# Shaping a nanobody interface with a Kribbella DUF600 protein

The target is a DUF600 family protein from Kribbella, and the sequence shown may be just one domain of it. The site centres on a helical surface rich in acidic residues, with a strand and several loops alongside. The binder is a nanobody, numbered sequentially along its chain rather than by an antibody scheme. All structures and binding outcomes here come from computation, and none has been measured.

Target sequence: MSIPDQASLETIGLAMVKGVPEGWAKAVLTVSAVAATMETQLAVEMLDGSVEAGLSIDVEAQMACDDLRDAMYEEGKGTWYNAVFSVTPGDGIEAEFDYDNPPFDGGGTPDLLEDDQRAYPRDAVHLPSWHPSRSE

Starting nanobody: QVQLQESGGGLVQAGGSLRLSCAASGYTFLIYRRGWYRQAPGKEREFVAAIIFNGRTFYADSVKGRFTISRDNAKNTVYLQMNSLKPEDTAVYYCAARLSGSTGLDYWGQGTQVTVSS

Computed backbone of the complex, before any changes:
């Protein structure tokens, strides 16, 4: 199991809360990635129950997400397709990594998924059943 | 082990163009990302542009639409085409590389001076 790079996590966490107004309860960054493609979505939940969605993180934080995905590659096991980062006031960043569910909620093209398998190879036992590189 | 060598800096009039080069040698197949950073006197180093091994690019907002990063894999060289230069672009430009699987450690070139006169 790969250990996430602490410097990358700190960069991501700081970007998630940059400029967030007082009264925020939780910031959640959802990342989905395959090959050279990555989508990030930041949402900030306010104490009053409202949610600010569709927020972006800065380019250096986007690069930190790419760096983390690359650094977490394990030979034969690949790297994650999806991640969720969470920050609450007074706490550090928490991260969950998903190696098994499709990126982009299944919107990844076969070409992108095959490119990802070339860049971050998984052995057959670690390829999800939905993956187009699976031997037929 | 990777070595980076920048070239192409110099003096240019505002509105002009300049192309920087960053040639890599050593274990270049390990390079995941190459990027450009710049530092003006008395200021912190700032990100300019980067390209990862599969071609995805990143740009700082201050240079989008004016600067283009590209690469020539046969020469192990990354280029920064800088157009519509402004006096505010004056800085030492550094090439940096992150190796695949590396954490927190980048290789850096020595820097090349870019000076934009009005």
């Amino acid at each position: 199991m790969s250990i996430p790079d602490q410097a990358s996590l700190e960069t991501i966490g700081l970007a998630m809360v940059k400029g967030v107004p007082e009264g925020w309860a939780k910031a959640v960054l959802t990342v989905s990635a395959v090959a050279a493609t990555m989508e990030t979505q930041l949402a900030v939940e306010m104490l009053d129950g409202s949610v600010e969605a569709g927020l972006s993180i800065d380019v250096e934080a986007q690069m930190a997400c790419d760096d983390l995905r690359d650094a977490m590659y394990e030979e034969g096991k690949g790297t994650w397709y999806n991640a969720v980062f969470s920050v609450t006031p007074g706490d550090g960043i928490e991260a969950e990594f998903d190696y098994d569910n499709p990126p982009f909620d299944g919107g990844g093209t076969p070409d992108l998924l095959e490119d990802d398998q070339r860049a971050y190879p998984r052995d057959a036992v670690h390829l999800p059943s939905w993956h187009p590189s699976r031997s037929e | 082990q990777v070595q980076l060598q920048e070239s192409g800096g110099g003096l240019v009039q505002a509105g002009g163009s300049l192309r920087l080069s960053c040639a890599a040698s050593g274990y270049t197949f390990l390079i995941y990302r190459r990027g450009w950073y710049r530092q003006a006197p008395g200021k912190e180093r700032e990100f300019v542009a980067a390209i990862i091994f599969n071609g995805r690019t990143f740009y700082a907002d201050s240079v989008k639409g004016r600067f283009t990063i590209s690469r020539d894999n046969a020469k192990n060289t990354v280029y920064l085409q800088m157009n519509s230069l402004k006096p505010e672009d004056t800085a030492v430009y550094y090439c940096a590389a992150r190796l695949s699987g590396s954490t927190g450690l980048d290789y850096w070139g020595q820097g090349t001076q870019v000076t934009v006169s009005s």

The target's helix presents Val59, Glu60 and Met63, followed by the acidic Asp66, Asp67 and Asp70. At the start, the binder's Phe47, Ala50 and Phe58 gather around that methionine, while its Arg33, Arg56 and Arg98 pair with aspartates. Each variant is built on and compared with the template, meaning the best design so far.

## The loops along the acidic helix

What happens when the binder receives p.Asn54Ser and p.Gly101Pro together?

The modelled interaction gets weaker. In the template, Asn54 of CDR2 rests against the target's Ala36, and the backbone of Gly101 in CDR3 hydrogen-bonds to the target's Asp70. Serine has a shorter reach than asparagine, and proline stiffens a loop and lacks a backbone NH. Either could matter, but the variant has no reliable pose and their effects cannot be separated.

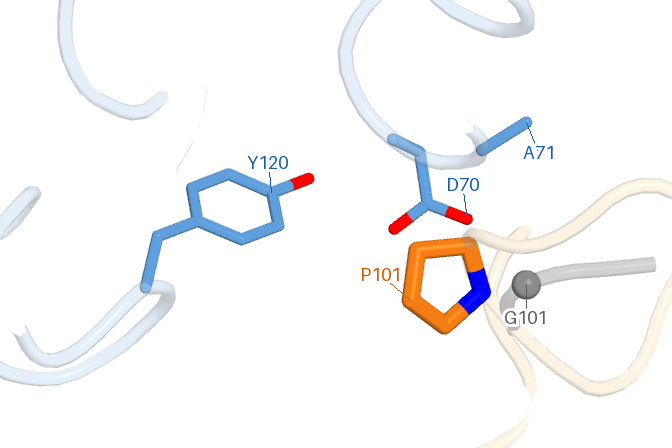
The p.Gly101Pro replacement is overlaid on the template's pose near target Asp70, Ala71 and Tyr120, with the old side chain gray, the new one orange and target residues blue. Here and below, any dashes link polar atoms that lie close in one sampled model; the description keeps to bonds found in a majority of the models.

How does p.Gly101Ile fare on its own?

It is expected to reduce affinity greatly, and no dependable binding arrangement emerges. Glycine lets the loop bring its backbone up to the target's Asp70. A branched, nonpolar side chain may crowd that approach while offering the carboxylate nothing.

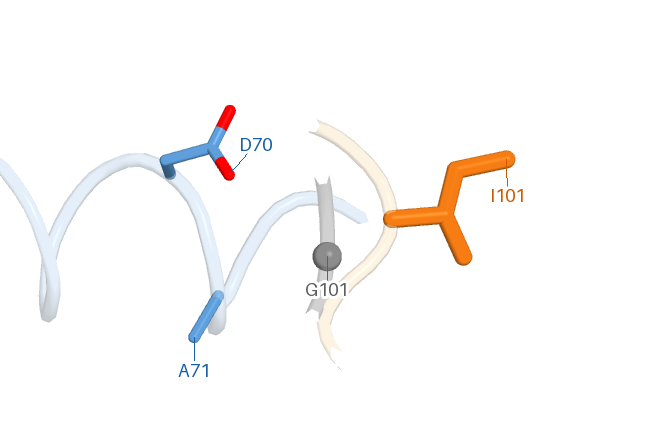
The p.Gly101Ile replacement is shown with target Asp70 and Ala71.

What does p.Arg98Tyr do in the same loop?

This variant comes out far behind in the prediction. The binder's Arg98 lies against the target's Asp67 and forms a salt bridge with it. Tyrosine cannot supply the positive charge, a likely cause, although its own placement is uncertain.

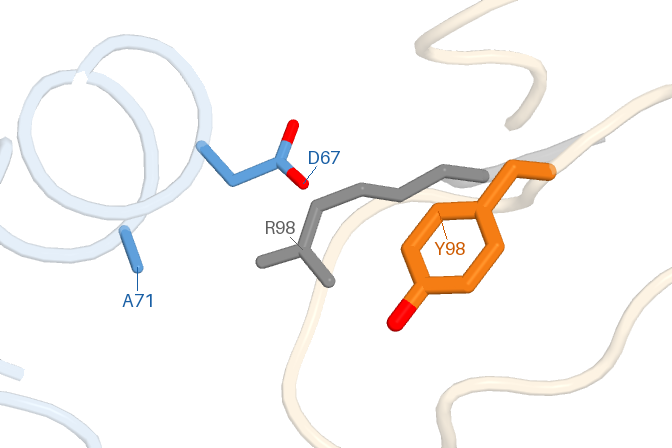
The p.Arg98Tyr replacement is shown with target Asp67 and Ala71.

How does p.Gly101Leu compare with the template?

The calculation strongly disfavors it and finds no trustworthy pose. Leucine branches farther from the backbone than isoleucine yet fares similarly, suggesting that nonpolar bulk is a poor match where glycine bonds to the target's Asp70.

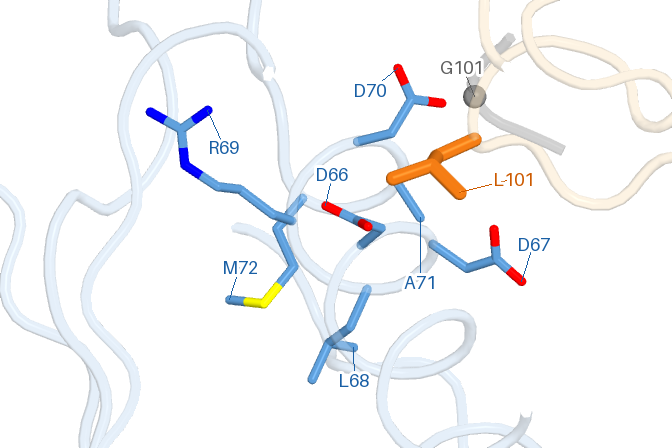
The p.Gly101Leu replacement is overlaid on the template's pose beside target residues Asp66 through Met72.

## CDR2 between strand and helix

What follows from p.Arg56Tyr in CDR2?

The modelled interaction gets much weaker, and the complex cannot be placed with confidence. The binder's Arg56 hydrogen-bonds to the backbone of the target's Ala36, leans on Met38 and makes a salt bridge with Asp66. A rigid, neutral ring probably cannot combine these roles.

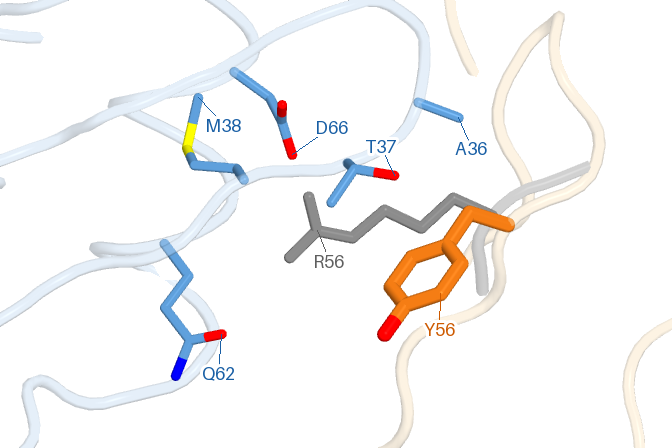
The p.Arg56Tyr replacement is overlaid on the template's pose near target Ala36, Met38 and Asp66.

What is the effect of p.Phe58Tyr, two positions along?

It is expected to enhance affinity. Tyr58 keeps phenylalanine's contacts with the target's Val59 and Met63, extends to Gln62 and Asp66, and hydrogen-bonds to Asp66. The binder's Arg56 also gains a bond to the target's Ala35 backbone. Tyrosine seems suited to this boundary, with its ring on the nonpolar patch and its hydroxyl at the acid. This variant becomes the template.

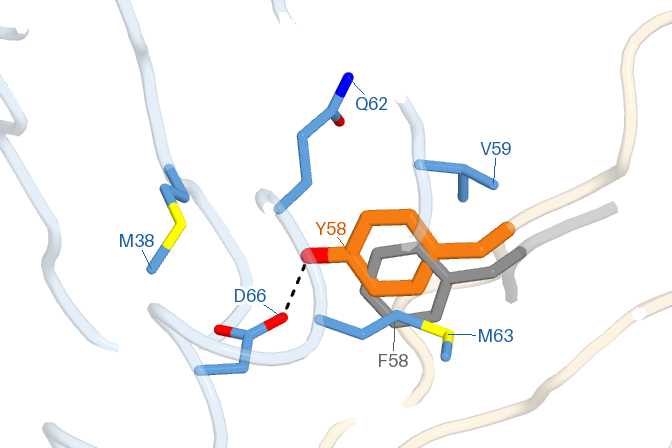
The p.Phe58Tyr replacement is shown with target Val59, Gln62, Met63 and Asp66.

With Tyr58 in place, how does p.Arg56Thr perform?

It comes out behind in the prediction. In this template, Arg56 bonds to the target's backbone from Ala35 through Thr37, lies along Ala36 to Met38 and pairs with Asp66. Threonine retains only the bond to Ala36. As with tyrosine, the position appears to miss arginine's combination of reach, charge and hydrogen-bond donors.

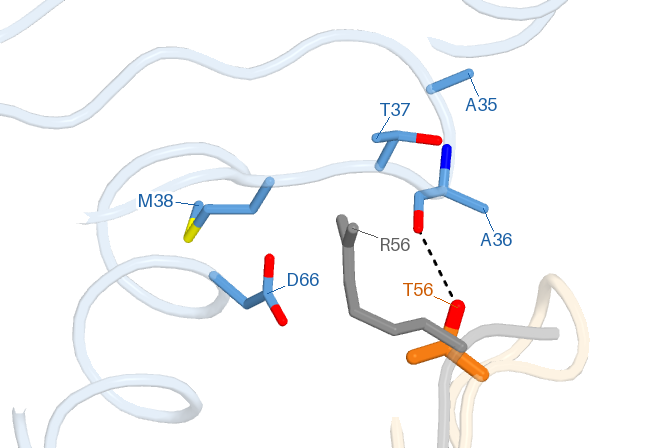
The p.Arg56Thr replacement is shown with target Ala35, Ala36, Thr37, Met38 and Asp66.

## Around the target's Asp67 and Asp70

What does p.Tyr32Arg change in CDR1?

The calculation favors it. Tyr32 lies across the target's Asp66, Asp67 and Asp70 and bonds to the Asp66 backbone, whereas Arg32 concentrates on Asp70 with a salt bridge. The binder's Arg98 now pairs with Asp70 too. Ser100 and Gly101 give up their hydrogen bonds to that aspartate, and Arg56 loses its bond to the target's Ala35. Charge pairing plausibly outweighs those losses, and Arg32 joins the template.

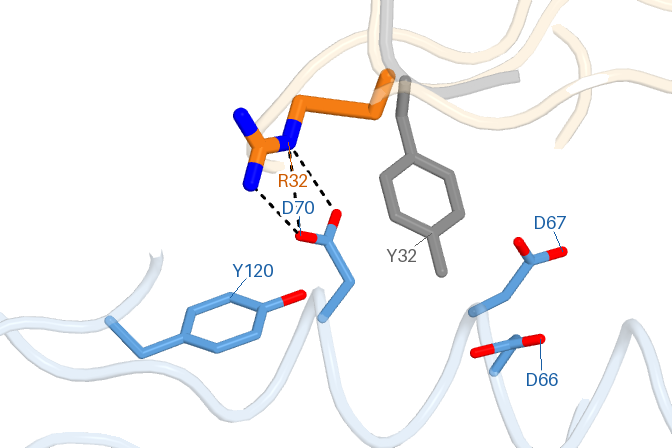
The p.Tyr32Arg replacement is shown with target Asp66, Asp67, Asp70 and Tyr120.

How does this template respond to p.Gly101Arg?

Predicted affinity is essentially unchanged. Gly101 no longer has a consistent partner, and arginine only grazes the target's Ala71 and Tyr73, while the binder's Arg56 slips off the target's Thr37. The flexible side chain seems to be accommodated without finding an acid to pair with. The template keeps glycine.

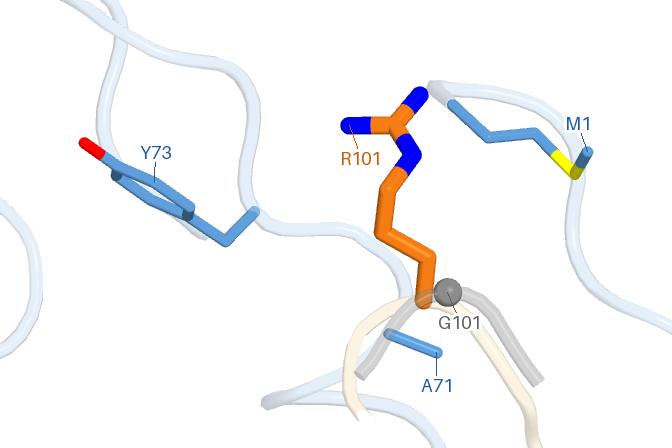
The p.Gly101Arg replacement is shown with target Met1, Ala71 and Tyr73.

What comes of combining p.Ile52Tyr in CDR2 with p.Thr103Asn in CDR3?

The pair comes out ahead in the prediction. Ile52 hardly reaches the target's Asp66, but Tyr52 lies against Asp66 and Asp67 and hydrogen-bonds to Asp67 and the Met63 backbone. Asn103, like threonine, just brushes the target's Asp5. The binder's Arg33 settles against Asp67 and its Ala50 against Met63, while Arg98 leaves Asp70 and keeps only its salt bridge to Asp67. The contacts point toward Tyr52, but neither replacement is tested alone. Both enter the template.

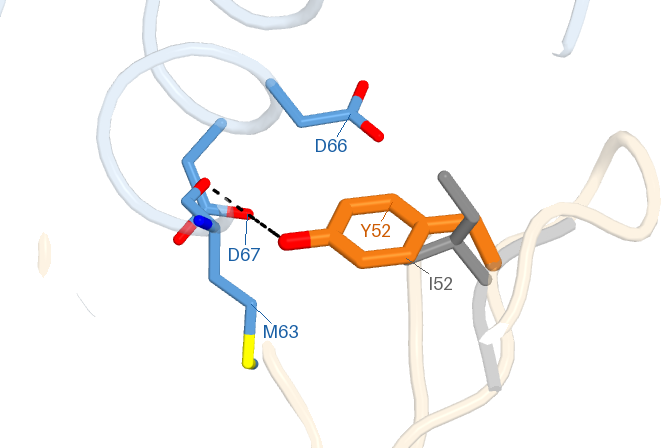
The p.Ile52Tyr replacement is shown with target Met63, Asp66 and Asp67.

## CDR3 and the neighbouring CDR2 contacts

What happens with p.Arg56Lys alongside p.Gly101Arg?

Together they are expected to reduce affinity sharply. Lys56 keeps the bond to the target's Ala36 backbone but, despite its charge, loses the Asp66 salt bridge and the packing on Ala36 and Met38. Arg101 reaches the target's Asp70, Tyr73 and Ala119, and the binder's Arg32 gains Asp66 and Tyr120 as partners. Meanwhile, Tyr52 loses its Met63 backbone bond and its packing on Asp67, and Phe53 leaves Ala119. With changes at both positions, the drop cannot be assigned to lysine.

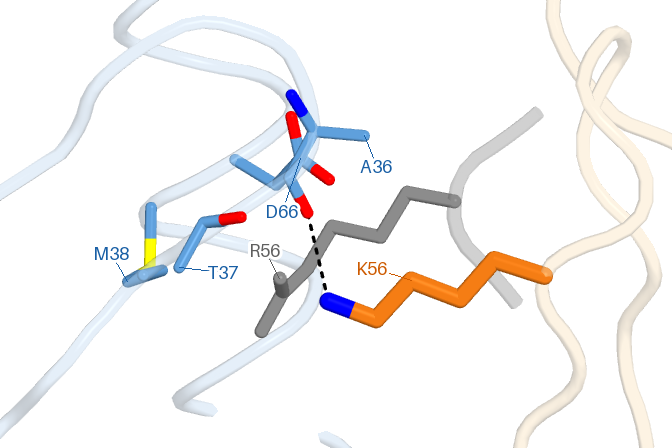
The p.Arg56Lys replacement is shown with target Ala36, Thr37, Met38 and Asp66.

What is the result of p.Leu105Ser in CDR3?

The modelled interaction becomes far weaker. Leu105 has no regular contact with the target, and serine merely skims the target's Asp70, yet the binder shifts position. Its Arg32 gains salt bridges to Asp66 and Asp67, but Arg33 and Tyr52 no longer sit snugly on Asp67, and Tyr52 loses its Met63 backbone bond. Leucine may support the loop's shape from within the nanobody.

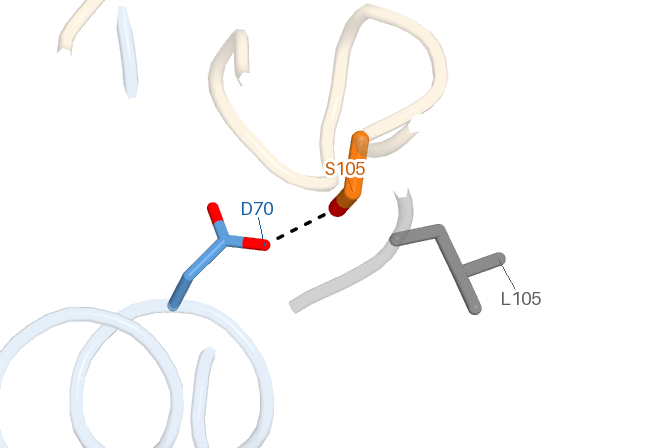
The p.Leu105Ser replacement is shown near target Asp70, with the old binder laid onto the new pose.

How does p.Ser100Ile fare in that loop?

It is heavily disfavored by the calculation. Neither serine nor isoleucine touches the target consistently here. The binder's Tyr52 and Arg56 even gain contacts, with the target's Met63 and with Ala35 and Asp66 respectively, so the contacts do not explain the result.

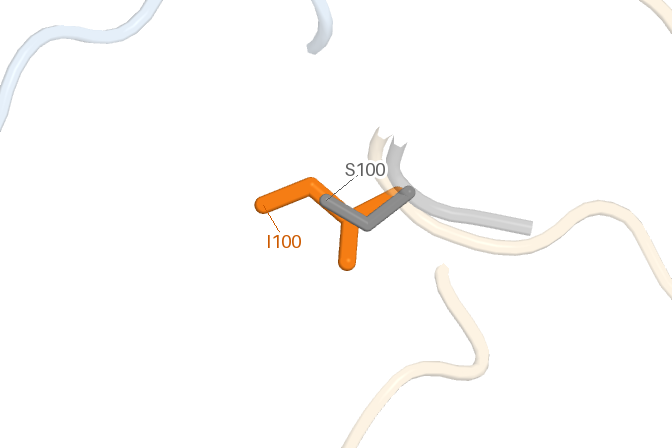
The p.Ser100Ile replacement is shown, with no target residue close enough to draw.

What does p.Gly101Arg do alone, now that Tyr52 and Asn103 are present?

It falls far behind in the prediction, although it was neutral on the previous template. Where glycine has no steady partner, arginine forms a salt bridge with the target's Asp70, lies against Tyr73 and bonds to the Ala119 backbone. The binder's Arg32 adds salt bridges to Asp66 and Asp67. However, Tyr52 loses its Met63 backbone bond and its packing on Asp66, and Phe53 again leaves Ala119. The new contacts seem to come at CDR2's expense, and this replacement could by itself account for the drop seen with Lys56.

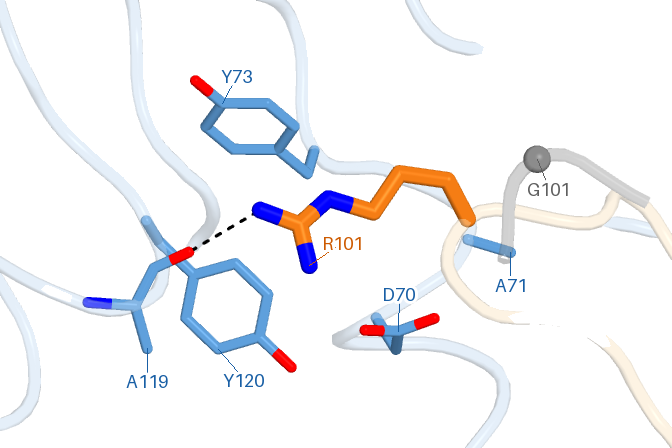
The p.Gly101Arg replacement is shown near target Asp70, Tyr73, Ala119 and Tyr120, with the old binder laid onto the new pose.

How does p.Asp106Tyr, at the base of CDR3, turn out?

Predicted affinity drops steeply, and no credible pose is found. The binder's Asp106 has no lasting contact with the target, so the contacts offer no explanation. A role in holding the loop's shape is possible.

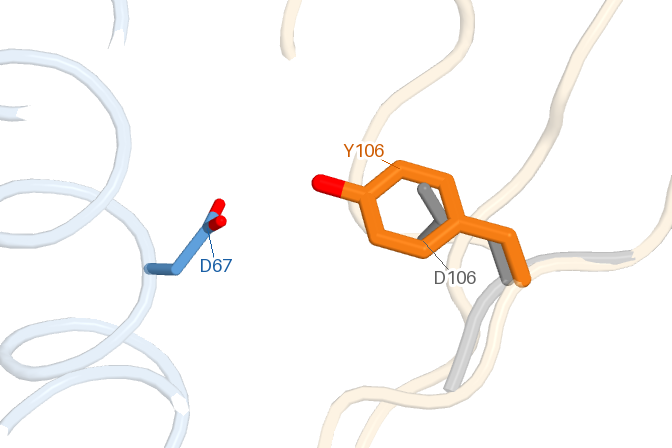
The p.Asp106Tyr replacement is overlaid on the template's pose near target Asp67.

## The interface as a whole

The best design carries p.Tyr32Arg, p.Ile52Tyr, p.Phe58Tyr and p.Thr103Asn. It comes out far ahead of the starting nanobody in the prediction, with a confidently modelled interface.

Final nanobody: QVQLQESGGGLVQAGGSLRLSCAASGYTFLIRRRGWYRQAPGKEREFVAAIYFNGRTYYADSVKGRFTISRDNAKNTVYLQMNSLKPEDTAVYYCAARLSGSNGLDYWGQGTQVTVSS

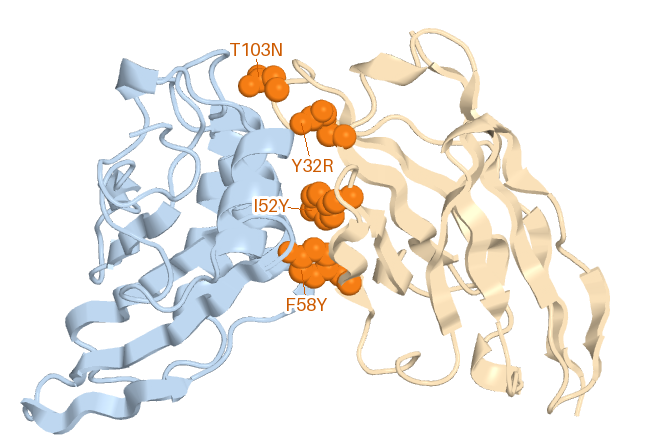
The final complex shows the target in pale blue and the binder in pale orange, with side chains that differ from the start as orange spheres.

The predictions favor a binder that matches the target's acidic helix with well-placed arginines: Arg32 at Asp70, Arg33 and Arg98 at Asp67, and Arg56 spanning from Asp66 to Ala36 and Met38. They favor tyrosine at binder position 58, where nonpolar surface meets acid, and at position 52, with the caveat that it arrives together with Asn103. The binder's Phe47 and Ala50 cover the target's Met63 region, Phe53 meets Ala119 and Tyr120, and Asn54 holds Ala35 and Ala36, though none of these is varied alone.

The calculations argue against giving up Arg56 or Arg98, against bulk in place of Gly101, and against the replacements tried at Ser100, Leu105 and Asp106, even though those residues lack steady target contacts. Extra salt bridges are not enough to raise predicted affinity when they come with a loosening of CDR2's hold on the target.